# Shaping a minibinder against Cas2

The target, the bacterial CRISPR-associated endoribonuclease Cas2: MAIFYEVLVSYDIEDNKNRKKLFEELKDMGLNSIQKSVFWGELKVAEVNILPHLFEKYCKERDKAFFVKANLSKDILKNSFGYDKEDFERKDFLYV

The starting design, a 64-residue minibinder: SRAADVRRYVRMLREANRRDDEILDEIMRVINSGEIDSDKLFALVGAKRETRRLMKALSKLILQ

A model of the two together, with the target as the first chain:
Amino acid sequence: MAIFYEVLVSYDIEDNKNRKKLFEELKDMGLNSIQKSVFWGELKVAEVNILPHLFEKYCKERDKAFFVKANLSKDILKNSFGYDKEDFERKDFLYV
Amino acid sequence: SRAADVRRYVRMLREANRRDDEILDEIMRVINSGEIDSDKLFALVGAKRETRRLMKALSKLILQ
């Protein structure tokens, strides 16, 4: 049985190579790119715990990054523009 | 046959999922250690990335 947390991740990274590397890491974790530097998804506890270490690896002195655990998917469509429900659905695998 | 292939892909996906869980357990042990070995942590993150890529590929083959 897996317990998942919804997370919102946002970052502001100046270096293009580091920004792309963090983008690809977050995508590879199964998060959805919902804006240019913003991701949403559902992660297991161990995966949530990776996020600070990804930030440390790719962020430099002036960069900023954060995540928050939040039940965003319940009401976000009413409180947003340009999104549909598929943007806030887990999309990565069949569970067998 | 298609059905035999799908059964094989499902078995492979189950094994990959078990490997992903094992990698996550090891990541948790590294993060919870008193002195985090960054090289080991990111080696495990890389292994997890490759395992999840395999899981995605298998999922697509099952659904096609």
């Amino acid at each position: 049985m897996a317990i998942f947390y919804e997370v919102l991740v946002s970052y502001d990274i100046e270096d293009n190579k580091n920004r792309k590397k963090l983008f690809e890491e977050l995508k590879d974790m199964g998060l959805n790119s919902i804006q240019k530097s913003v991701f949403w998804g559902e992660l297991k506890v161990a995966e949530v715990n990776i996020l600070p270490h990804l930030f440390e690896k790719y962020c430099k002195e002036r960069d900023k990054a954060f995540f928050v655990k939040a039940n965003l998917s319940k009401d976000i469509l009413k409180n947003s523009f340009g999104y549909d429900k598929e943007d806030f659905e887990r999309k990565d695998f069949l569970y067998v | 046959s298609r059905a035999a292939d799908v059964r094989r892909y499902v078995r492979m996906l189950r094994e990959a999922n078990r490997r992903d869980d094992e990698i996550l357990d090891e990541i948790m042990r590294v993060i919870n250690s008193g002195e985090i070995d960054s090289d080991k942590l990111f080696a495990l993150v890389g292994a997890k990335r490759e395992t999840r890529r395999l899981m995605k590929a298998l999922s697509k083959l099952i659904l096609q």

The site on the target has three parts. One helix presents Ala46, Glu47, Asn49, Ile50, His53 and Lys57, with Lys44 just before it. An acidic patch holds Glu25 and Asp28 beside Met29. The C-terminal tail offers Asp92, followed by the largely hydrophobic Phe93, Leu94, Tyr95 and Val96. The binder lays two helices, joined by a loop, across these surfaces.

All structures and binding outcomes here come from computed models of the complex, not from measurement. Each variant edits the binder and is compared with the best design so far.

## The binder's loop and its flanks

What does I36S do in the loop between the binder's helices?

Prediction: The edit is strongly damaging. Ile36 only grazes target His53, yet with serine the binder cannot be placed reliably on the target. So light a contact does not explain the loss; perhaps a hydrophobic side chain here supports the binder's own fold. The starting design stays.

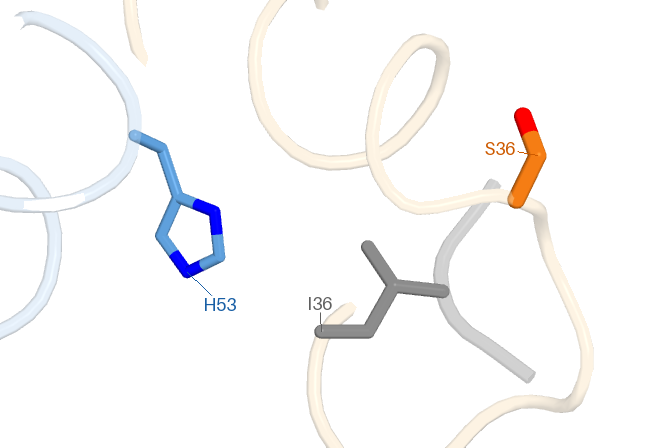
I36S laid onto the earlier pose near target His53, with the old side chain gray, the new one orange and target residues blue. In every panel, a dashed line is a polar contact in that particular model; the description keeps to bonds found in a majority of the models.

How does M28V+L41G, with an edit in each helix, fare?

Prediction: Affinity is far lower, and the pair is dropped. Binder Met28 rests against target Ala46 and Asn49, and binder Leu41 against target His53; the variant has no dependable binding geometry. Valine shortens the reach, while glycine removes a side chain and tends to loosen helices. Either or both could be responsible.

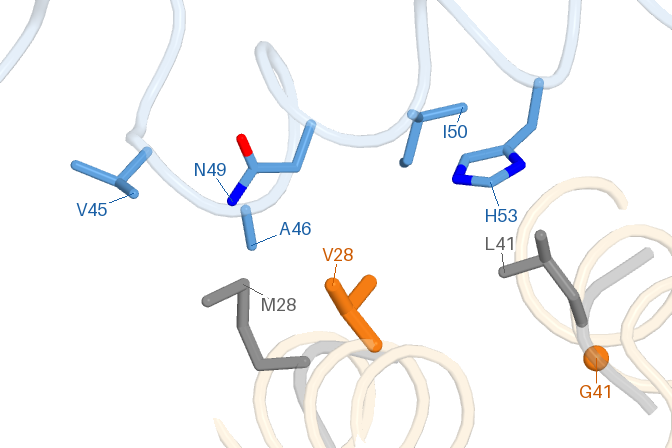
M28V+L41G laid onto the earlier pose, with target Ala46, Asn49, Ile50 and His53.

## Along the target's tail

What happens when L63K puts a charge near the binder's end?

Prediction: The edit is tolerated, with no clear gain, and is not kept. Lysine lies against target Leu94 just as leucine does. Its hydrocarbon stem can plausibly supply that contact while the charged tip stays in water.

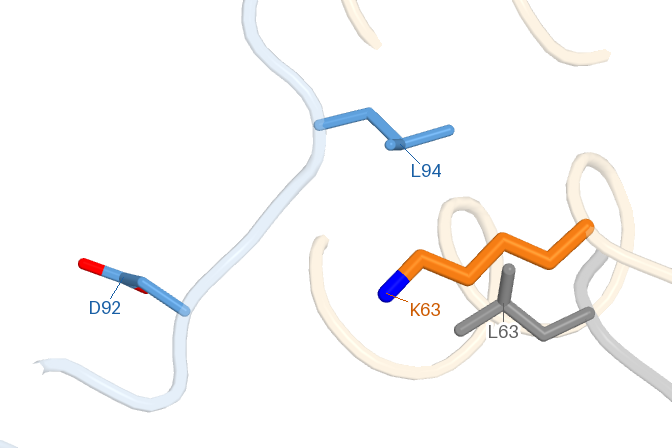
L63K beside target Asp92 and Leu94.

And the opposite exchange, K56L, earlier in the same helix?

Prediction: This is strongly advantageous, and K56L is carried forward. Both side chains touch target Phe93, but leucine probably suits the aromatic ring better because it brings no charge needing water. The interface also shifts elsewhere. Binder Asn17 gains contact with target Tyr95 and hydrogen bonds to the backbone of target Leu94 and Val96, while binder Arg52 loses its hydrogen bonds to the backbone of target Asp28 and Met29.

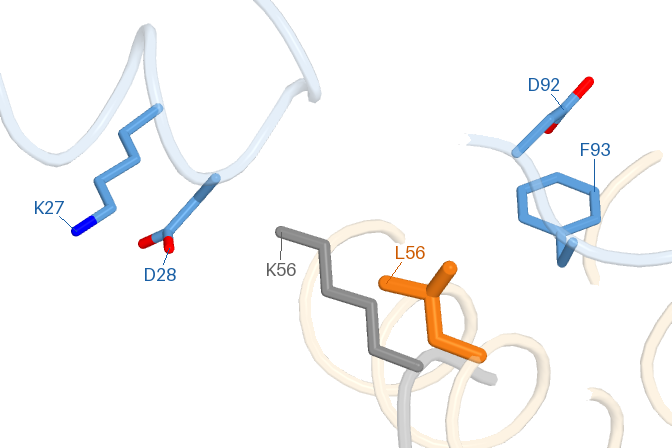
K56L with target Lys27, Asp28, Asp92 and Phe93.

What follows from N17H+E22R in the first helix?

Prediction: Affinity is higher, and both edits are kept. Histidine retains asparagine's contact with target Tyr95 and its hydrogen bond to the Leu94 backbone, gives up the bond to target Val96, and reaches target Phe93. Position 22 has no lasting target contact before or after. The added ring contact is a plausible cause, but neither edit is tested alone.

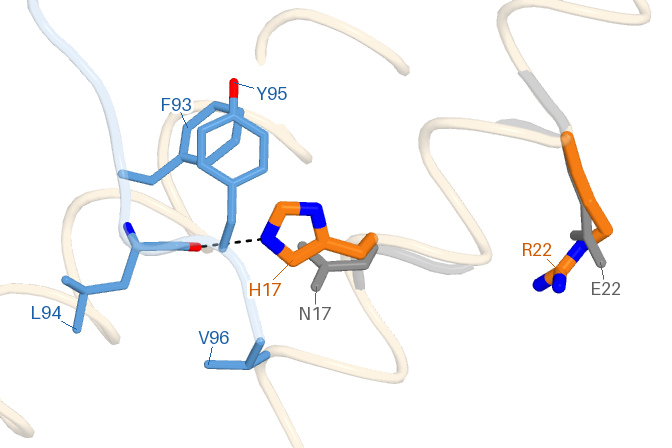
N17H+E22R with target Phe93, Leu94, Tyr95 and Val96.

## Along the target's helix, from Lys44 to Leu54

Does an aromatic ring in the loop, I36F, change anything?

Prediction: Affinity is essentially unchanged, so Ile36 stays. Phenylalanine settles against target His53 more fully than isoleucine does. Set beside the serine result, this suggests that hydrophobic character matters more here than the extent of target contact.

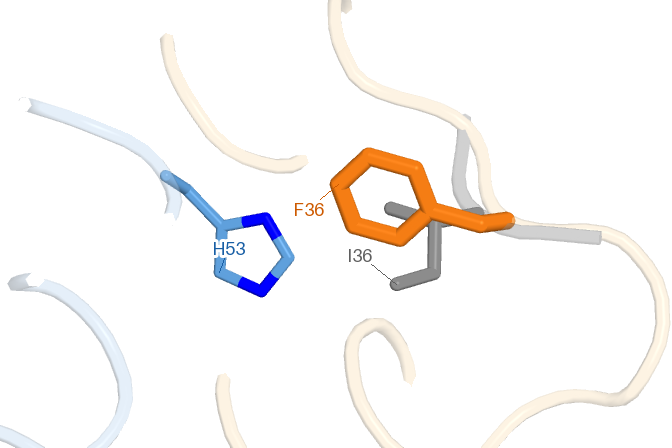
I36F next to target His53.

What comes of exchanging a hydrophobic side chain for an acid in L24D?

Prediction: The edit is advantageous and joins the best design so far. Leucine leans on target Lys44 and Ala46. Aspartate keeps the Ala46 contact and forms a salt bridge with Lys44, as binder Asp20 now does too. Both acids sit near target Glu47, but attraction to the lysine appears to outweigh that repulsion.

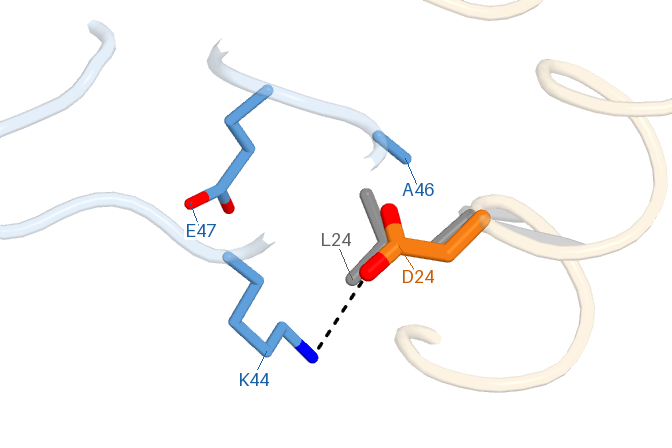
L24D among target Lys44, Ala46 and Glu47.

How does the second helix respond to V45F+M55G?

Prediction: The pair is severely damaging and is set aside. Binder Val45 touches target Ile50, and phenylalanine extends to target Glu25, Met29 and Leu54 as well. Glycine gives up most of the contact that binder Met55 makes with target Phe93. Crowding by the ring, a less covered Phe93 or a floppier helix could each contribute.

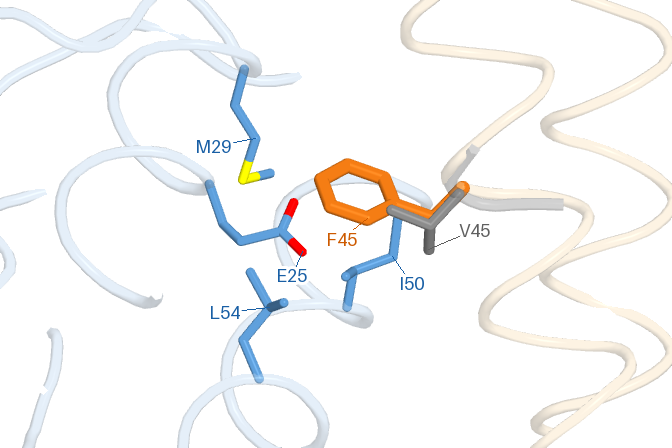
V45F with target Glu25, Met29, Ile50 and Leu54.

What is the effect of I31K, facing the target's helix?

Prediction: Affinity is lower, and Ile31 is retained. Isoleucine spans target Asn49 and His53, whereas lysine holds only Asn49. A branched hydrophobic side chain seems the better partner for the histidine ring, even though binder Ile36 now makes fuller contact with it.

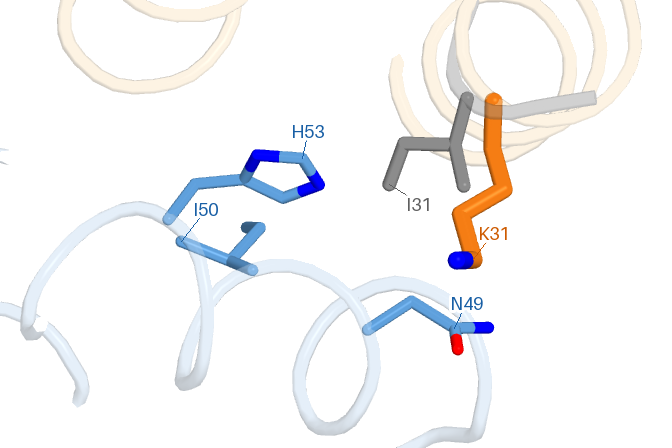
I31K facing target Asn49, Ile50 and His53.

## Across the acidic patch, the tail and the helix

Where does R52V leave the design?

Prediction: The edit is damaging and is not adopted. In the best design so far, Arg52 again donates a hydrogen bond to the backbone of target Asp28, forms a salt bridge with target Asp92, and lies along target Met29 and Phe93. Valine keeps only the Phe93 contact, so the likely cost is a lost link between acidic patch and tail.

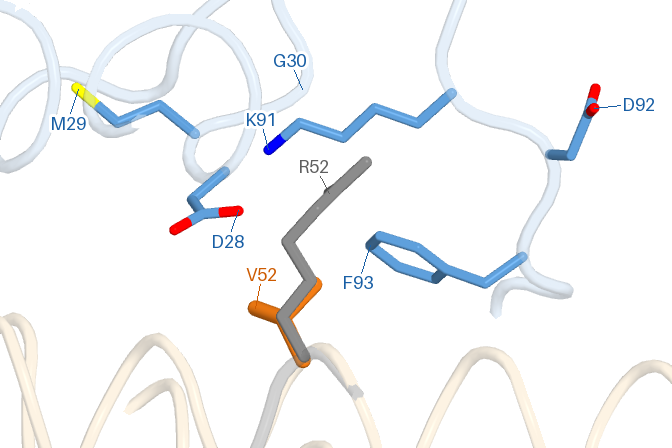
R52V with target Asp28, Met29, Asp92 and Phe93.

With binder Asp24 now in place, how does I36F compare?

Prediction: It is again tolerated, without advantage, and isoleucine remains. The ring turns a glancing contact with target His53 into a full one, and binder Arg49 gains a salt bridge with target Asp28. Extra contacts do not necessarily raise predicted affinity.

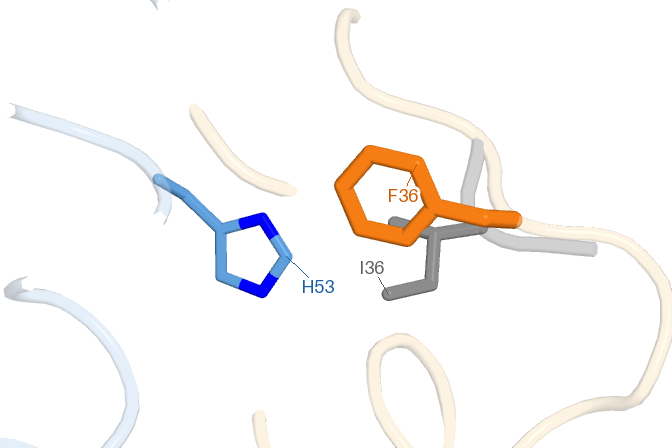
I36F and target His53.

What about a larger side chain in the first helix, M28Y?

Prediction: Affinity comes out lower, so Met28 stays. Methionine fits against target Ala46 and Asn49, while tyrosine finds no consistent partner on the target. Its rigid ring probably cannot follow the surface as the flexible chain does.

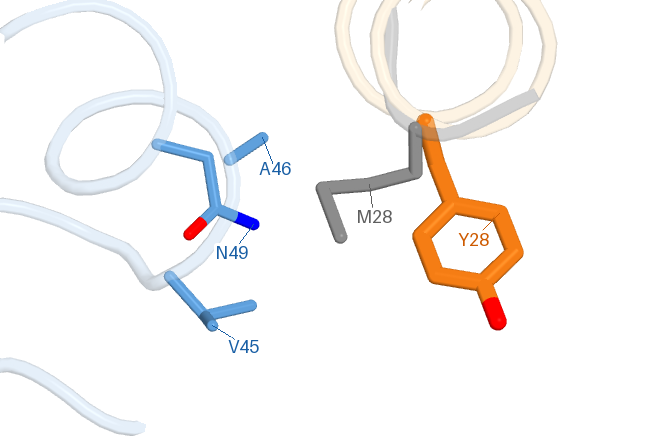
M28Y near target Val45, Ala46 and Asn49.

What if R52A leaves just a methyl group?

Prediction: This is damaging, and arginine is retained. Alanine has neither the hydrogen bond nor the salt bridge and scarcely reaches target Phe93. Binder Leu56 also loses contact with target Asp92 and Phe93, which suggests that the change disturbs how the tail sits.

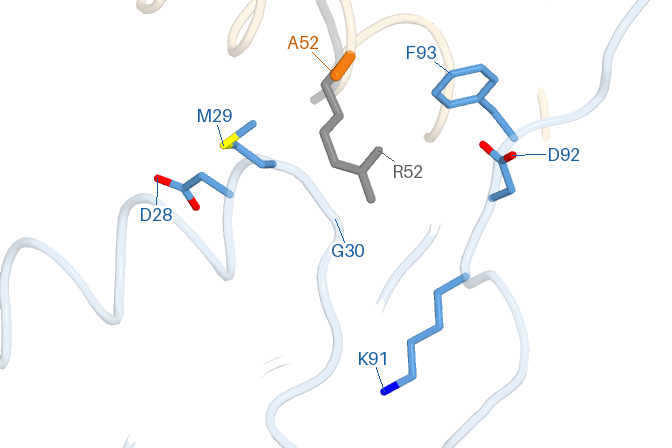
R52A with target Asp28, Met29, Asp92 and Phe93.

How does reversing the charge with R52E play out?

Prediction: Affinity is much lower, and the edit is discarded. Glutamate still touches target Phe93, but it loses arginine's polar bonds and brings a negative charge near target Glu47. Repulsion added to lost attraction would explain why the penalty exceeds those of valine and alanine.

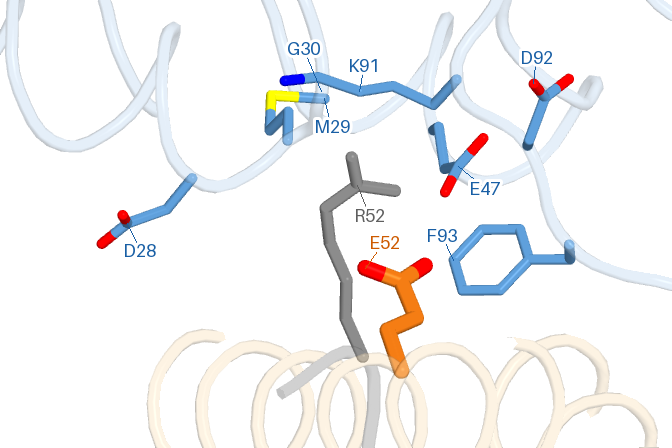
R52E among target Asp28, Glu47, Asp92 and Phe93.

What does F42T do early in the second helix?

Prediction: The edit is damaging, and Phe42 stays. The ring covers target His53, Leu54 and Lys57, whereas threonine merely brushes Lys57. The smaller, more polar side chain presumably leaves this stretch of the target exposed.

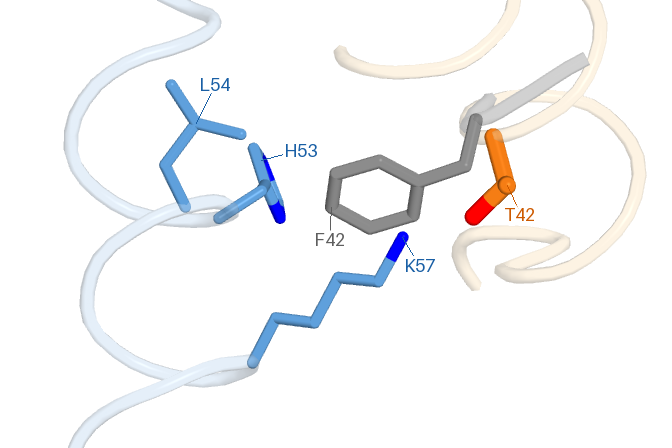
F42T beside target His53, Leu54 and Lys57.

How does a medium-sized hydrophobic residue fare in R52I?

Prediction: Affinity is lower, so the design is left as it is. Isoleucine only skims target Asp28, Met29, Glu47 and Phe93 and cannot make arginine's polar bonds. A new salt bridge from binder Arg53 to target Asp28 apparently does not make up the difference.

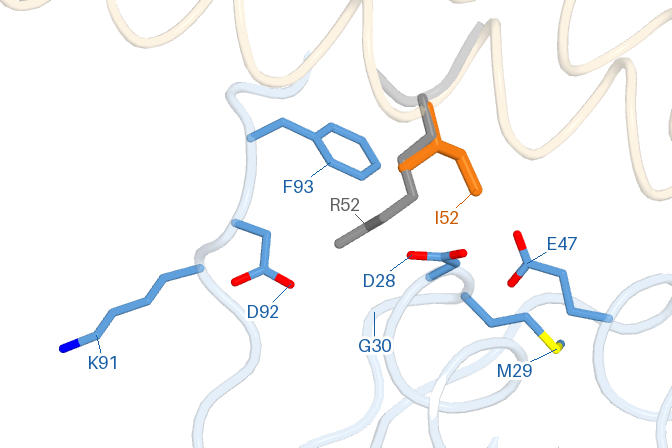
R52I with target Asp28, Met29, Glu47 and Phe93.

And a broad aromatic side chain, R52W?

Prediction: This too is damaging and is not kept. Tryptophan preserves the contacts with target Met29 and Phe93 and adds target Gly30 and Lys91, but lacks the bonds to target Asp28 and Asp92. Bulk alone seems unable to replace arginine's charged, hydrogen-bonding tip.

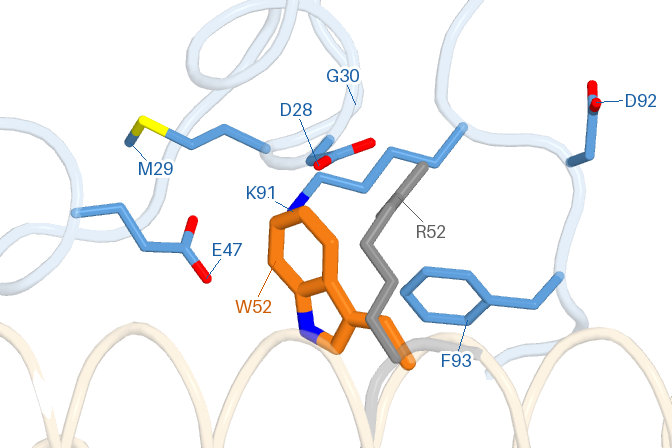
R52W with target Met29, Gly30, Lys91 and Phe93.

What happens when D24L+M28E moves an acid one turn along the first helix?

Prediction: The pair is strongly damaging, and neither edit is carried forward. Leucine touches target Ala46 and Glu47 but forfeits the salt bridge with target Lys44, undoing a favorable edit. Glutamate keeps methionine's contact with target Ala46 and forms a hydrogen bond to target Asn49 instead of resting on it. Partly burying that charge may add a cost, though M28E is not tested alone.

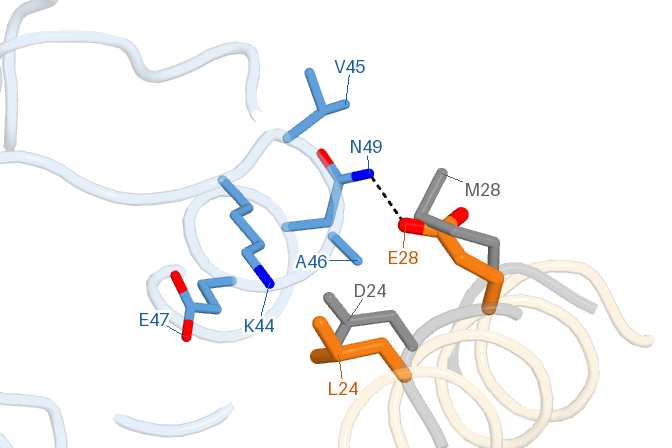
D24L+M28E with target Lys44, Ala46, Glu47 and Asn49.

## The whole interface

The best design overall carries N17H+E22R+L24D+K56L, and its predicted affinity is far higher than that of the start, with a confidently modelled interface.

Its sequence: SRAADVRRYVRMLREAHRRDDRIDDEIMRVINSGEIDSDKLFALVGAKRETRRLMLALSKLILQ

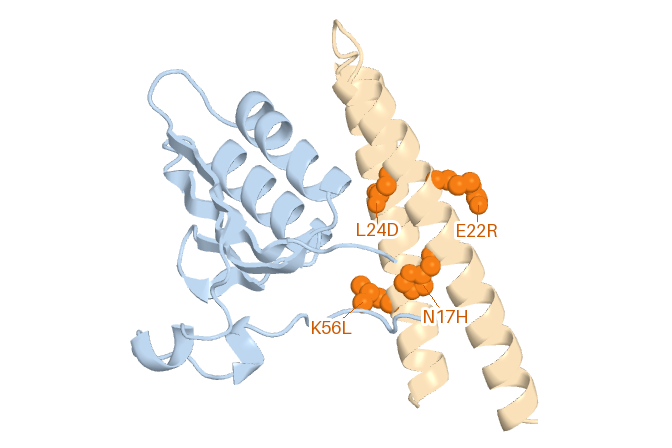
The final complex, with the target pale blue, the binder pale orange and side chains that differ from the start as orange spheres.

Along the target's tail, the predictions favor hydrophobic cover combined with backbone hydrogen bonds. Binder Leu56, much preferred to lysine, joins Met55 and His17 around target Phe93, while binder His17 and Ser59 bond to the backbone of target Leu94. Binder position 63 accepts either leucine or lysine.

Along the target's helix, they favor nonpolar side chains of suitable shape: flexible Met28, branched Ile31 and aromatic Phe42 on the binder, with isoleucine or phenylalanine at loop position 36. Charges are favored where they have a partner, as with binder Asp24 beside target Lys44, and binder Arg52 between target Asp28 and Asp92, where every replacement tried lowers predicted affinity.

The predictions argue against an acid at binder position 52, serine at 36, lysine at 31, tyrosine at 28 and threonine at 42. Glycine in the second helix also looks risky, although it appears only in paired edits.